# Designing a minibinder for a Streptomyces ricin B lectin domain

The target is a ricin B lectin domain-containing protein from Streptomyces.

Target sequence: MADTTITVGSAGNLVMANEPTRGVTFEVWSSWDYALFANDANNPGTPVVFRQQGNGYIVEMTNSNYSGYVYWTFGLKGDIYLVNSTSDARVWTVSPAANGFKLTNGTQTVACNPTADKRWLSVISDEYSDARKYVVFQFSKV

Starting minibinder: GLLAIVIAYLMSRPSTEETRAMFAANGYSEEDFQAFMLLIRKLDALEKRRLRGLPPRLDDVEEDPQ

The predicted pose of the binder on its target:
Amino acid sequence: MADTTITVGSAGNLVMANEPTRGVTFEVWSSWDYALFANDANNPGTPVVFRQQGNGYIVEMTNSNYSGYVYWTFGLKGDIYLVNSTSDARVWTVSPAANGFKLTNGTQTVACNPTADKRWLSVISDEYSDARKYVVFQFSKV
Amino acid sequence: GLLAIVIAYLMSRPSTEETRAMFAANGYSEEDFQAFMLLIRKLDALEKRRLRGLPPRLDDVEEDPQ
Repeated sequence: MADTTITVGSAGNLVMANEPTRGVTFEVWSSWDYALFANDANNPGTPVVFRQQGNGYIVEMTNSNYSGYVYWTFGLKGDIYLVNSTSDARVWTVSPAANGFKLTNGTQTVACNPTADKRWLSVISDEYSDARKYVVFQFSKV
Repeated sequence: GLLAIVIAYLMSRPSTEETRAMFAANGYSEEDFQAFMLLIRKLDALEKRRLRGLPPRLDDVEEDPQ
């Protein structure tokens, strides 16, 4: 049963509040790992660890295709990909929501389109989100 | 104008289709939109080379995951 808040320092799967059997994992694209929701609805994904950094948290994947490249960051188009240094990682605020939490950086939040062929994670602002984009997570401790 | 679109892109991260619509709504051509998106892909490639400790290359372009 997934939690509506994180446990800092403990491994857990990030799942969509609206579809909590589907978890965040990674896939390689053009020699980088990118974060996405698993295509199989019953795949819990790859556990992550939230680690405090400054006034927020960095997200560390517990596995990846490239040794040491486990920290979430995002590029100019907002896609979430994995880097090998905490100094290059993006720092997230865990923002409470009705049935879970959002992961925010400034005015932007991590989202995915649940009906896309590949459910890549990206940051969006609320003014470009709609009912077809999922932004609320739950944390399922392993 | 164009500056407003650039600022919106960097602050709001609209989708590729939302960005195209912003260009069209402001009277810019599809060619202008494609040139802007190419610049973004080149800047993304420069950052990724920096993250791997490689010298910059202005002719690199990074495709986003599709």

Every structure and outcome here is a computed prediction, and none has been confirmed by experiment.

## The binder's loops and third helix

If S12G/P65D goes into the binder, is the complex more or less stable? It is predicted to be about equally stable, so the starting design remains the running best. Binder Pro65 rests against target Trp29, Tyr34, Asp79 and Trp120, whereas aspartate only grazes Trp29. Binder Gly12 gives up the serine's contact with target Tyr128. A new salt bridge from binder Glu62 to target Lys77 replaces one from binder Asp64, and such rearrangement may offset the losses.

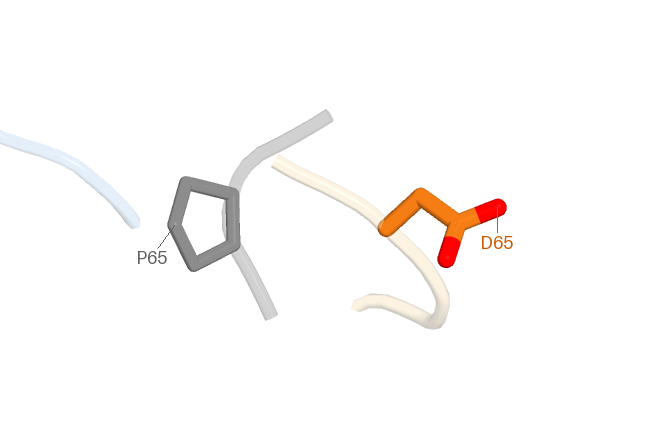
P65D, with the old binder laid onto the new pose, the old side chain gray and the new one orange; target residues, blue in close-ups, are too distant to appear here. Dashes in these pictures mark polar contacts in a single prediction; the description keeps to bonds found in a majority of the models.

Is binding impaired by D44L/E62S? Yes, the prediction is severely impaired binding, and the binder can no longer be placed reliably. Binder Asp44 hydrogen-bonds to the backbone of target Leu76, which a leucine side chain cannot do. Binder Glu62 only brushes the target, making position 44 the likelier cause, though the two are not separated.

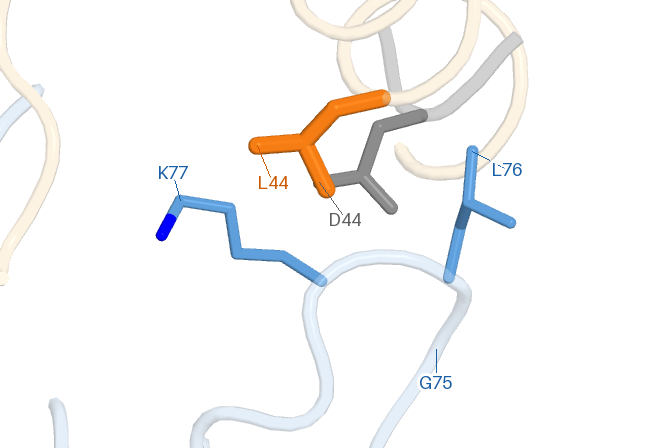
D44L beside target Gly75, Leu76 and Lys77.

Does R13Y/K48W/E63V damage the interface? Yes, predicted binding suffers badly, and no dependable pose emerges. In the running best, binder Lys48 lies against target Trp32 and Tyr81 and hydrogen-bonds to Tyr34, a role a bulky, rigid tryptophan may be unable to fill. The design also replaces binder Arg13, which bonds to the backbone of target Leu76, and the lightly engaged binder Glu63.

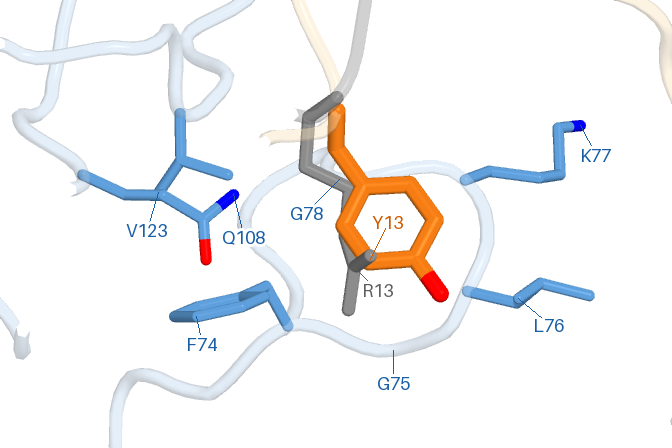
R13Y with target Phe74 through Gly78, Gln108 and Val123.

Is the interaction likely to be reinforced by S12Q/D64G? Yes, it is reinforced in the model, and this design becomes the running best. Binder Gly64 keeps the backbone hydrogen bond to target Trp29. It loses the aspartate's salt bridge with target Lys77, but also removes a negative charge from beside target Asp79, which may be the better bargain. Binder Gln66 now hydrogen-bonds to target Asp79 and Ser122, while binder Gln12 lightly touches target Gln108, Ile124, Ser125 and Glu127. Either mutation could supply the gain.

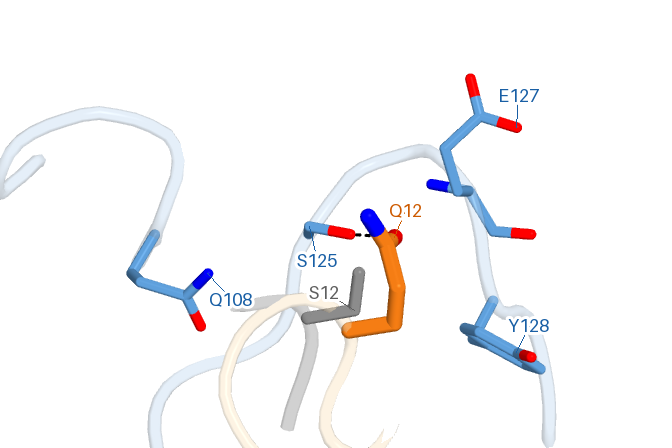
S12Q with target Gln108, Ser125, Glu127 and Tyr128.

With G64E/P65I added, would the complex be more or less stable? Less stable, by prediction. Binder Ile65 retains only target Trp29 among the proline's partners, and binder Glu64 loses the backbone bond to that tryptophan. Farther away, binder Lys48 loses its hydrogen bond to target Tyr34, and binder Arg50 its salt bridge with target Asp88. Glycine followed by proline may give the tail a shape that these replacements copy poorly.

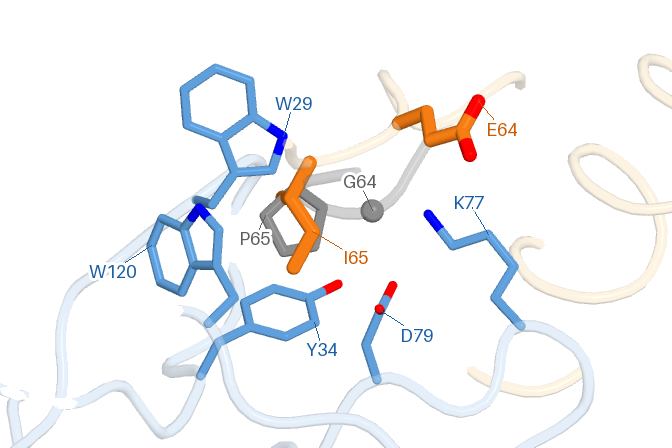
G64E/P65I with target Trp29, Tyr34, Lys77, Asp79 and Trp120.

## Around target Lys77 and the aromatic patch

Does M11R/R13E/T16D impair binding? Not at all; predicted binding is enhanced, and all three mutations join the running best. Binder Thr16, in the second helix, has no steady partner, but aspartate there forms a salt bridge with target Lys77. Meanwhile, binder positions 11 and 13 give up hydrogen bonds to target Gln108 and the Leu76 backbone, respectively, and keep only light contacts. The new charge pair is a plausible contributor, although it is not tested alone.

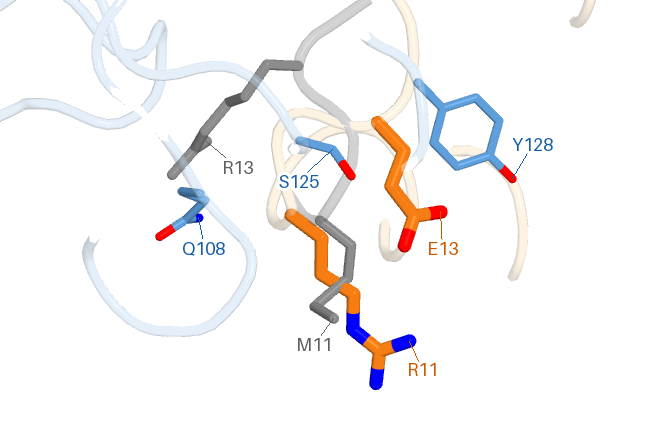
M11R/R13E with target Gln108, Ser125 and Tyr128, the old binder laid onto the new pose.

Can you tell whether R52H/P65S damages the interface? It does, heavily, according to the model. Binder Arg52 bonds to the backbone of target Ser31 and leans on Trp32; histidine keeps Trp32 but bonds to target Tyr81 instead. Binder Ser65 holds none of the proline's contacts. The whole binder shifts, and its Asp44 lets go of target Leu76. New contacts with target Arg132 apparently fail to compensate.

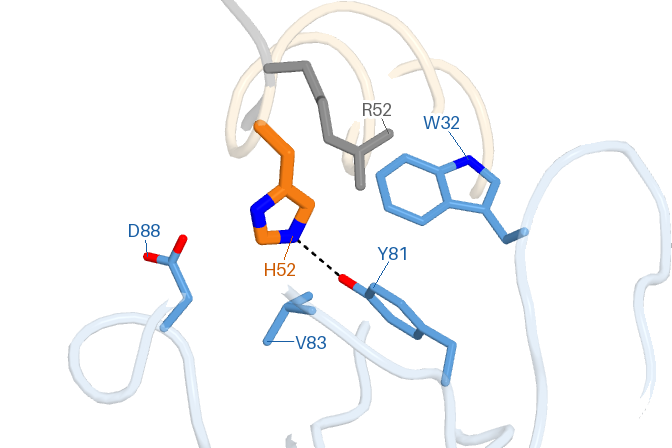
R52H with target Trp32, Tyr81, Val83 and Asp88, the old binder laid onto the new pose.

Is D44M/G64W likely to reinforce the interaction? No, it is expected to undermine it. Binder Met44 lies against target Leu76 and Lys77, and binder Trp64 also meets that lysine. However, their predecessors' hydrogen bonds, to the target's Leu76 backbone and Trp29, are gone. Added hydrophobic bulk seems a poor substitute for those directional bonds.

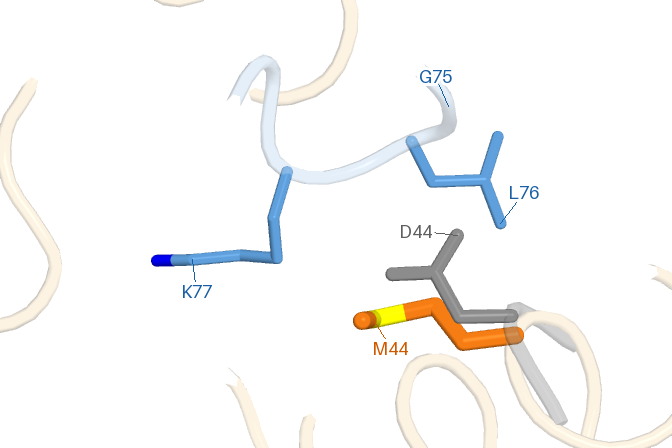
D44M beside target Gly75, Leu76 and Lys77.

If the binder takes on E62R/Q66V, does the complex gain or lose stability? It is predicted to lose stability. Binder position 62 trades a hydrogen bond to target Tyr34 for bonds to Ser30 and Ser31, while binder position 66 moves from target Trp29 to Asp79, Trp120 and Ser122. The cost may lie in the binder's third helix, where Leu43 and Asp44 stop packing against target Leu76, and binder Lys48 loses its bond to target Tyr34.

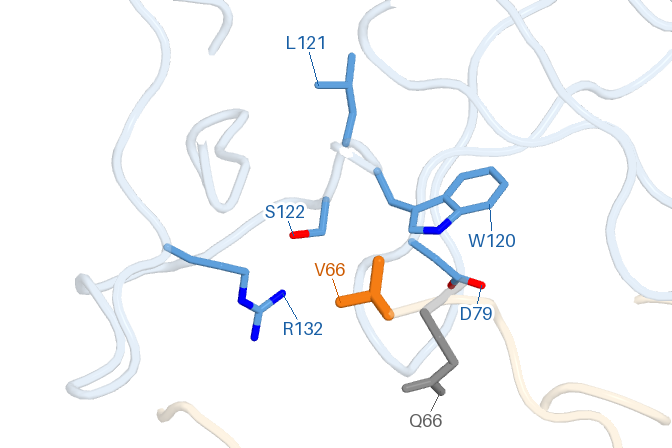
Q66V with target Asp79, Trp120, Leu121, Ser122 and Arg132, the old binder laid onto the new pose.

Is binding impaired by E13A/E62S/P65I? Yes, modelled binding weakens. This time binder Ile65 keeps all the proline's partners and adds a backbone hydrogen bond to target Asp79, and binder Ala13 makes only glancing contacts, as the glutamate does. The trouble more plausibly comes from binder Ser62, which drops the bond to target Tyr34, and from binder Asp44 losing its hold on target Leu76.

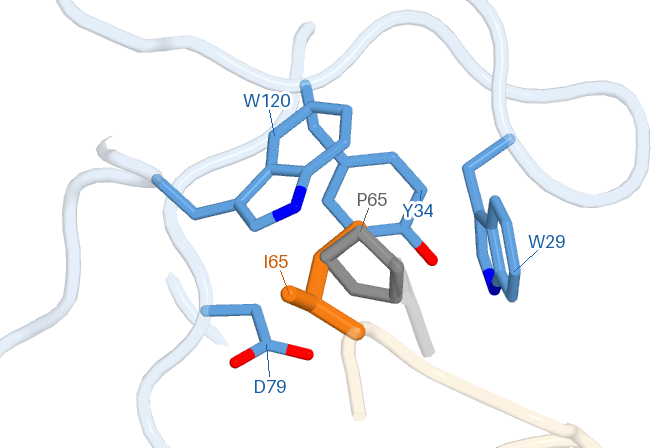
P65I with target Trp29, Tyr34, Asp79 and Trp120.

## The binder's first loop and the end of its third helix

Would you say E13W/R52V damages the interface? Yes, binding is predicted to suffer. Binder Trp13 settles among target Phe74, Leu76, Lys77, Gly78, Gln108 and Val123, bonding to the backbones of Gly75 and Leu76. Binder Val52 still touches target Trp32 but cannot reproduce the arginine's bond to the Ser31 backbone, and binder Leu51 slips off target Val83. Either these losses outweigh the tryptophan's contacts, or those contacts are worth less than they look.

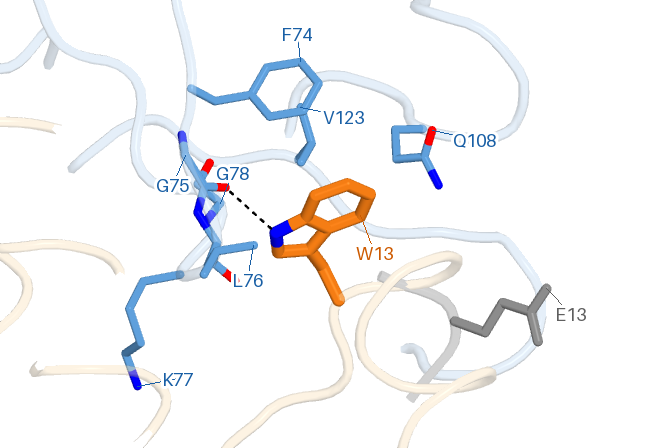
E13W with target Phe74 through Gly78, Gln108 and Val123, the old binder laid onto the new pose.

Might Y9R/E13N reinforce the interaction? No, the computed interaction is undermined. Binder Asn13 gains hydrogen bonds to target Gln108 and Arg132, but binder Arg9, in the first helix, brings a positive charge close to target Lys77. Binder Glu18 also ends up near target Asp130. Repulsion within these like-charged pairs could outweigh the new bonds.

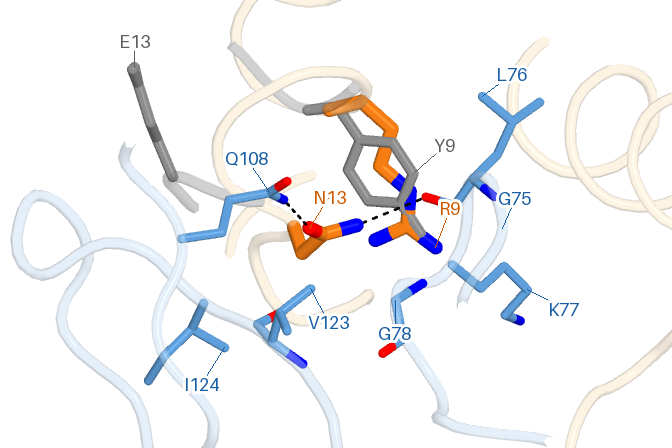
Y9R/E13N with target Gly75 through Gly78, Gln108, Val123 and Ile124, the old binder laid onto the new pose.

Would R52E/P65S make the complex more or less stable? Far less stable in the prediction, which finds no trustworthy placement for the binder. Arginine's flat, positive end suits an aromatic ring such as target Trp32, whereas glutamate is shorter and negative. Binder Pro65 is removed from its largely aromatic seat too, so two anchors probably fail together.

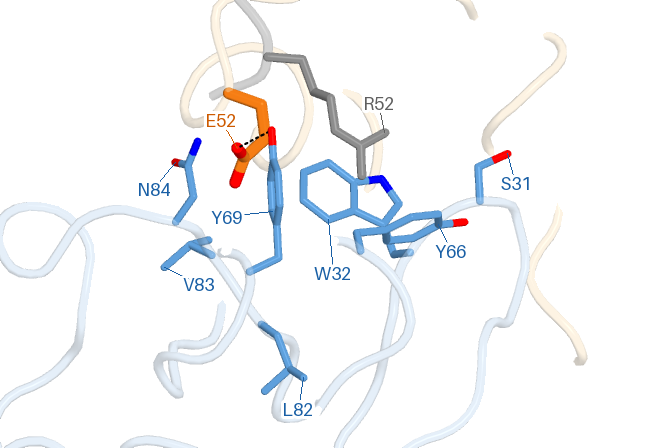
R52E with target residues including Ser31, Trp32, Tyr66 and Tyr69.

Does R11M/E13R/G64D impair binding? Yes, restoring these starting residues lowers predicted binding. Binder Met11 bonds through its backbone to target Gln108 and Ser125, and binder Arg13 bonds to target Gly75, Leu76, Gln108 and Arg132. Binder Asp64 regains its salt bridge with target Lys77, but again sits near the negative Asp79, and binder Leu51 loses target Val83. Those drawbacks may matter, but the contacts do not readily explain the result.

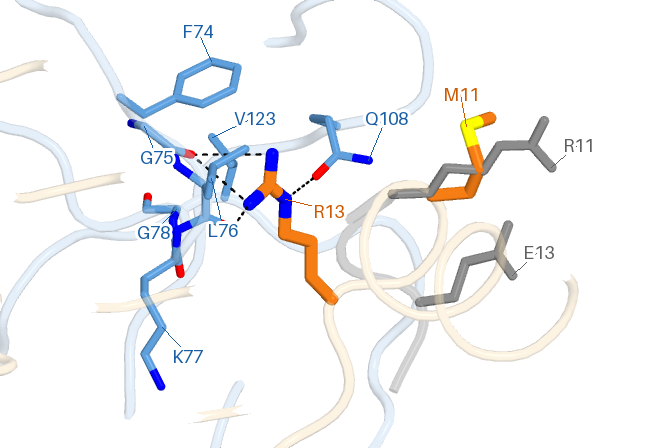
R11M/E13R with target Phe74 through Gly78, Gln108 and Val123.

Can you judge whether Q12E/D16T/K42R harms the interface? It does; binding is expected to suffer. In the running best, binder Gln12 is now closely engaged, hydrogen-bonding to target Gln108 and the backbones of Leu76 and Ser125 while resting on Gly78 and Val123. Glutamate lacks the amide's hydrogen-bond donor and loses most of this network, though it pairs with target Arg90. Binder Thr16 forfeits the salt bridge with target Lys77, and binder position 42 has no steady partner either way, so positions 12 and 16 are the likely causes.

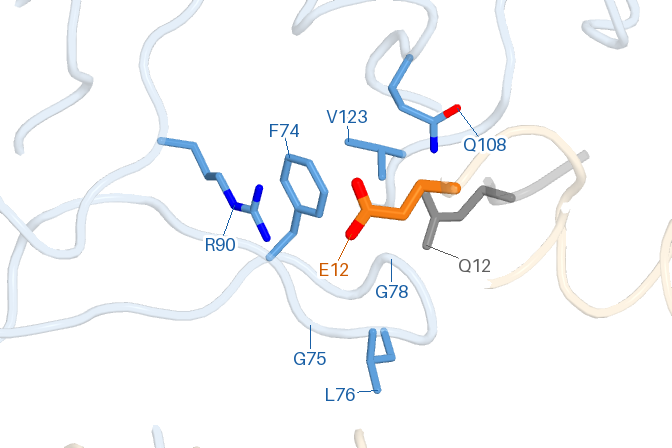
Q12E with target residues including Phe74, Leu76, Arg90 and Gln108.

## The third helix against target Leu76 and Trp32

Is the interaction likely to be reinforced by P14N/D44E? Yes, it is predicted to be stronger, and this design becomes the running best. Binder Glu44 keeps the hydrogen bond to the backbone of target Leu76, rests against Gly75 and no longer has the aspartate's close approach to Asp79. The longer side chain may preserve the bond while easing repulsion. Binder Asn14 only skims target Ser129, but replacing proline could also help by relaxing the loop: nearby, binder Arg11 gains a backbone bond to target Ser125.

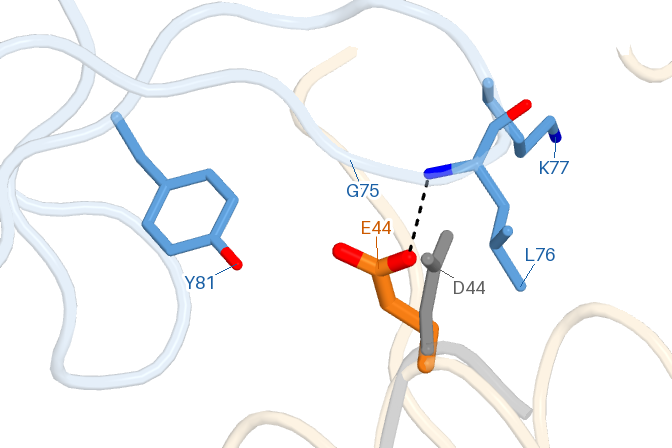
D44E with target Gly75, Leu76, Lys77 and Tyr81.

If L43E/E44T/E62R goes in, is the complex more or less stable? It is predicted to be much less stable, with no reliable pose. Binder Leu43 makes a hydrophobic contact with target Leu76, where a charge is probably unwelcome, and binder Thr44 may be too short to reach that residue's backbone. Binder Glu62, the partner of target Tyr34, goes too, so the blame cannot be divided.

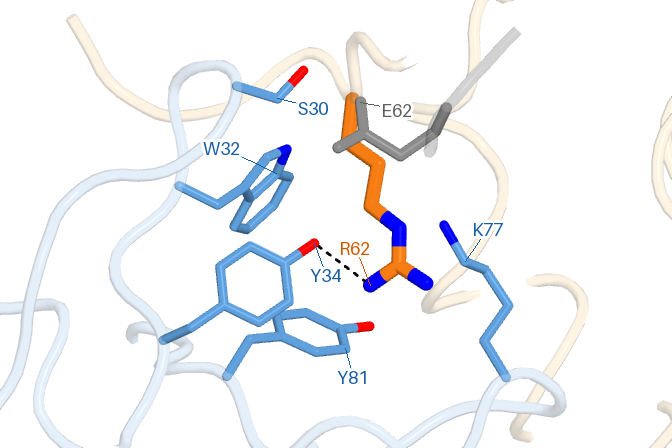
E62R with target Ser30, Trp32, Tyr34, Lys77 and Tyr81.

Is binding impaired by K48I/L51E? Yes, predicted binding drops sharply, and the binder's position becomes uncertain. Binder Lys48 and Leu51 both cover target Trp32 and Tyr81. Isoleucine cannot make the lysine's hydrogen bond to target Tyr34, and binder Glu51 would put a negative charge beside target Val83 and Asp88, plausibly spoiling both packing and electrostatics.

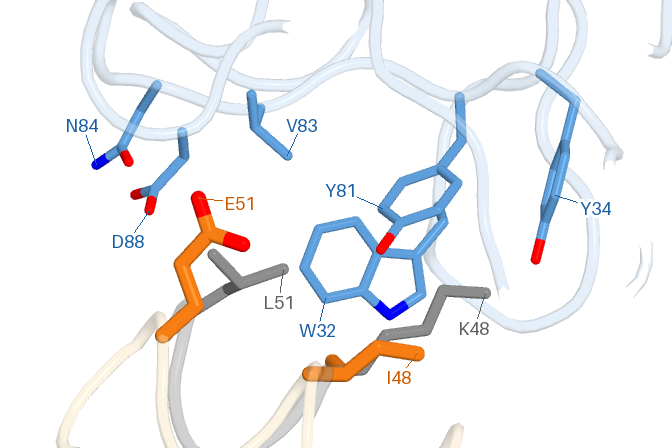
K48I/L51E laid onto the earlier design's pose, with target Trp32, Tyr34, Tyr81, Val83, Asn84 and Asp88.

Does E44Q/E62R damage the interface? Yes, modelled binding suffers greatly, leaving no credible pose to inspect. Glutamine matches binder Glu44 in length but lacks its charge, and may accept the hydrogen bond from the backbone of target Leu76 less well. E62R also removes the glutamate that bonds to target Tyr34, and every design carrying it fares worse, so neither mutation can be singled out.

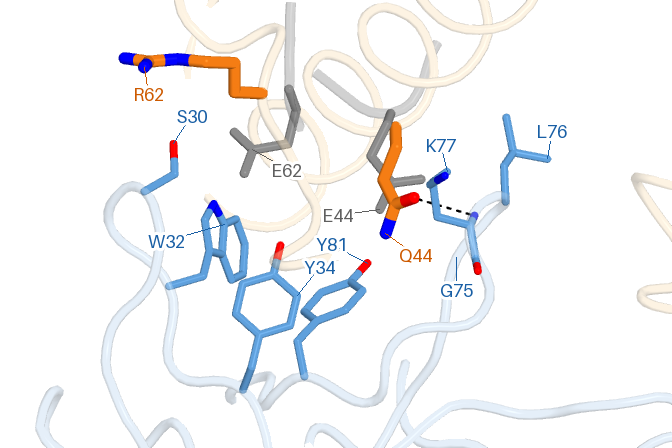
E44Q/E62R with target residues including Trp32, Tyr34, Gly75, Leu76 and Lys77.

## The interface as a whole

The best design overall carries M11R/S12Q/R13E/P14N/T16D/D44E/D64G. It is predicted to bind far better than the starting design, and its interface is modelled with confidence.

Final sequence: GLLAIVIAYLRQENSDEETRAMFAANGYSEEDFQAFMLLIRKLEALEKRRLRGLPPRLDDVEEGPQ

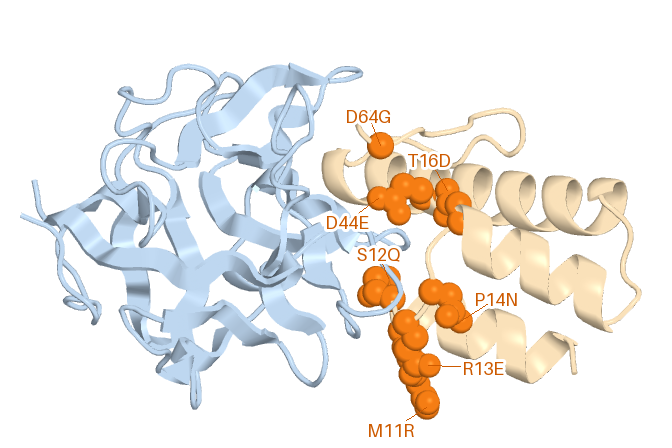
The final complex, with the target pale blue, the binder pale orange and side chains that differ from the start as orange spheres.

The predictions favor a third helix that spans the target's Gly75 to Lys77 segment and its aromatic patch, although the grouped mutations make each residue's role an inference. Binder position 44 does best with an acid, preferably glutamate, bonded to the backbone of target Leu76, with a hydrophobic leucine beside it at 43. Over target Trp32, the favored binder residues are Lys48, Leu51 and Arg52: long positive side chains that both pack and hydrogen-bond, on either side of a nonpolar one.

Elsewhere in the binder, the predictions favor a neutral amide at 12 near target Gln108, an acid at 16 for target Lys77 and another at 62 for target Tyr34. The binder's tail does best with Gly64 and Pro65 against target Trp29, though one early design loses the proline without a clear cost.

They disfavor like charges near target Lys77, Asp79 or Asp88, and hydrophobic replacements for side chains that bond to the target's backbone. They also disfavor new loop contacts that come with a loosened third helix, so keep that helix's contacts intact when adding others.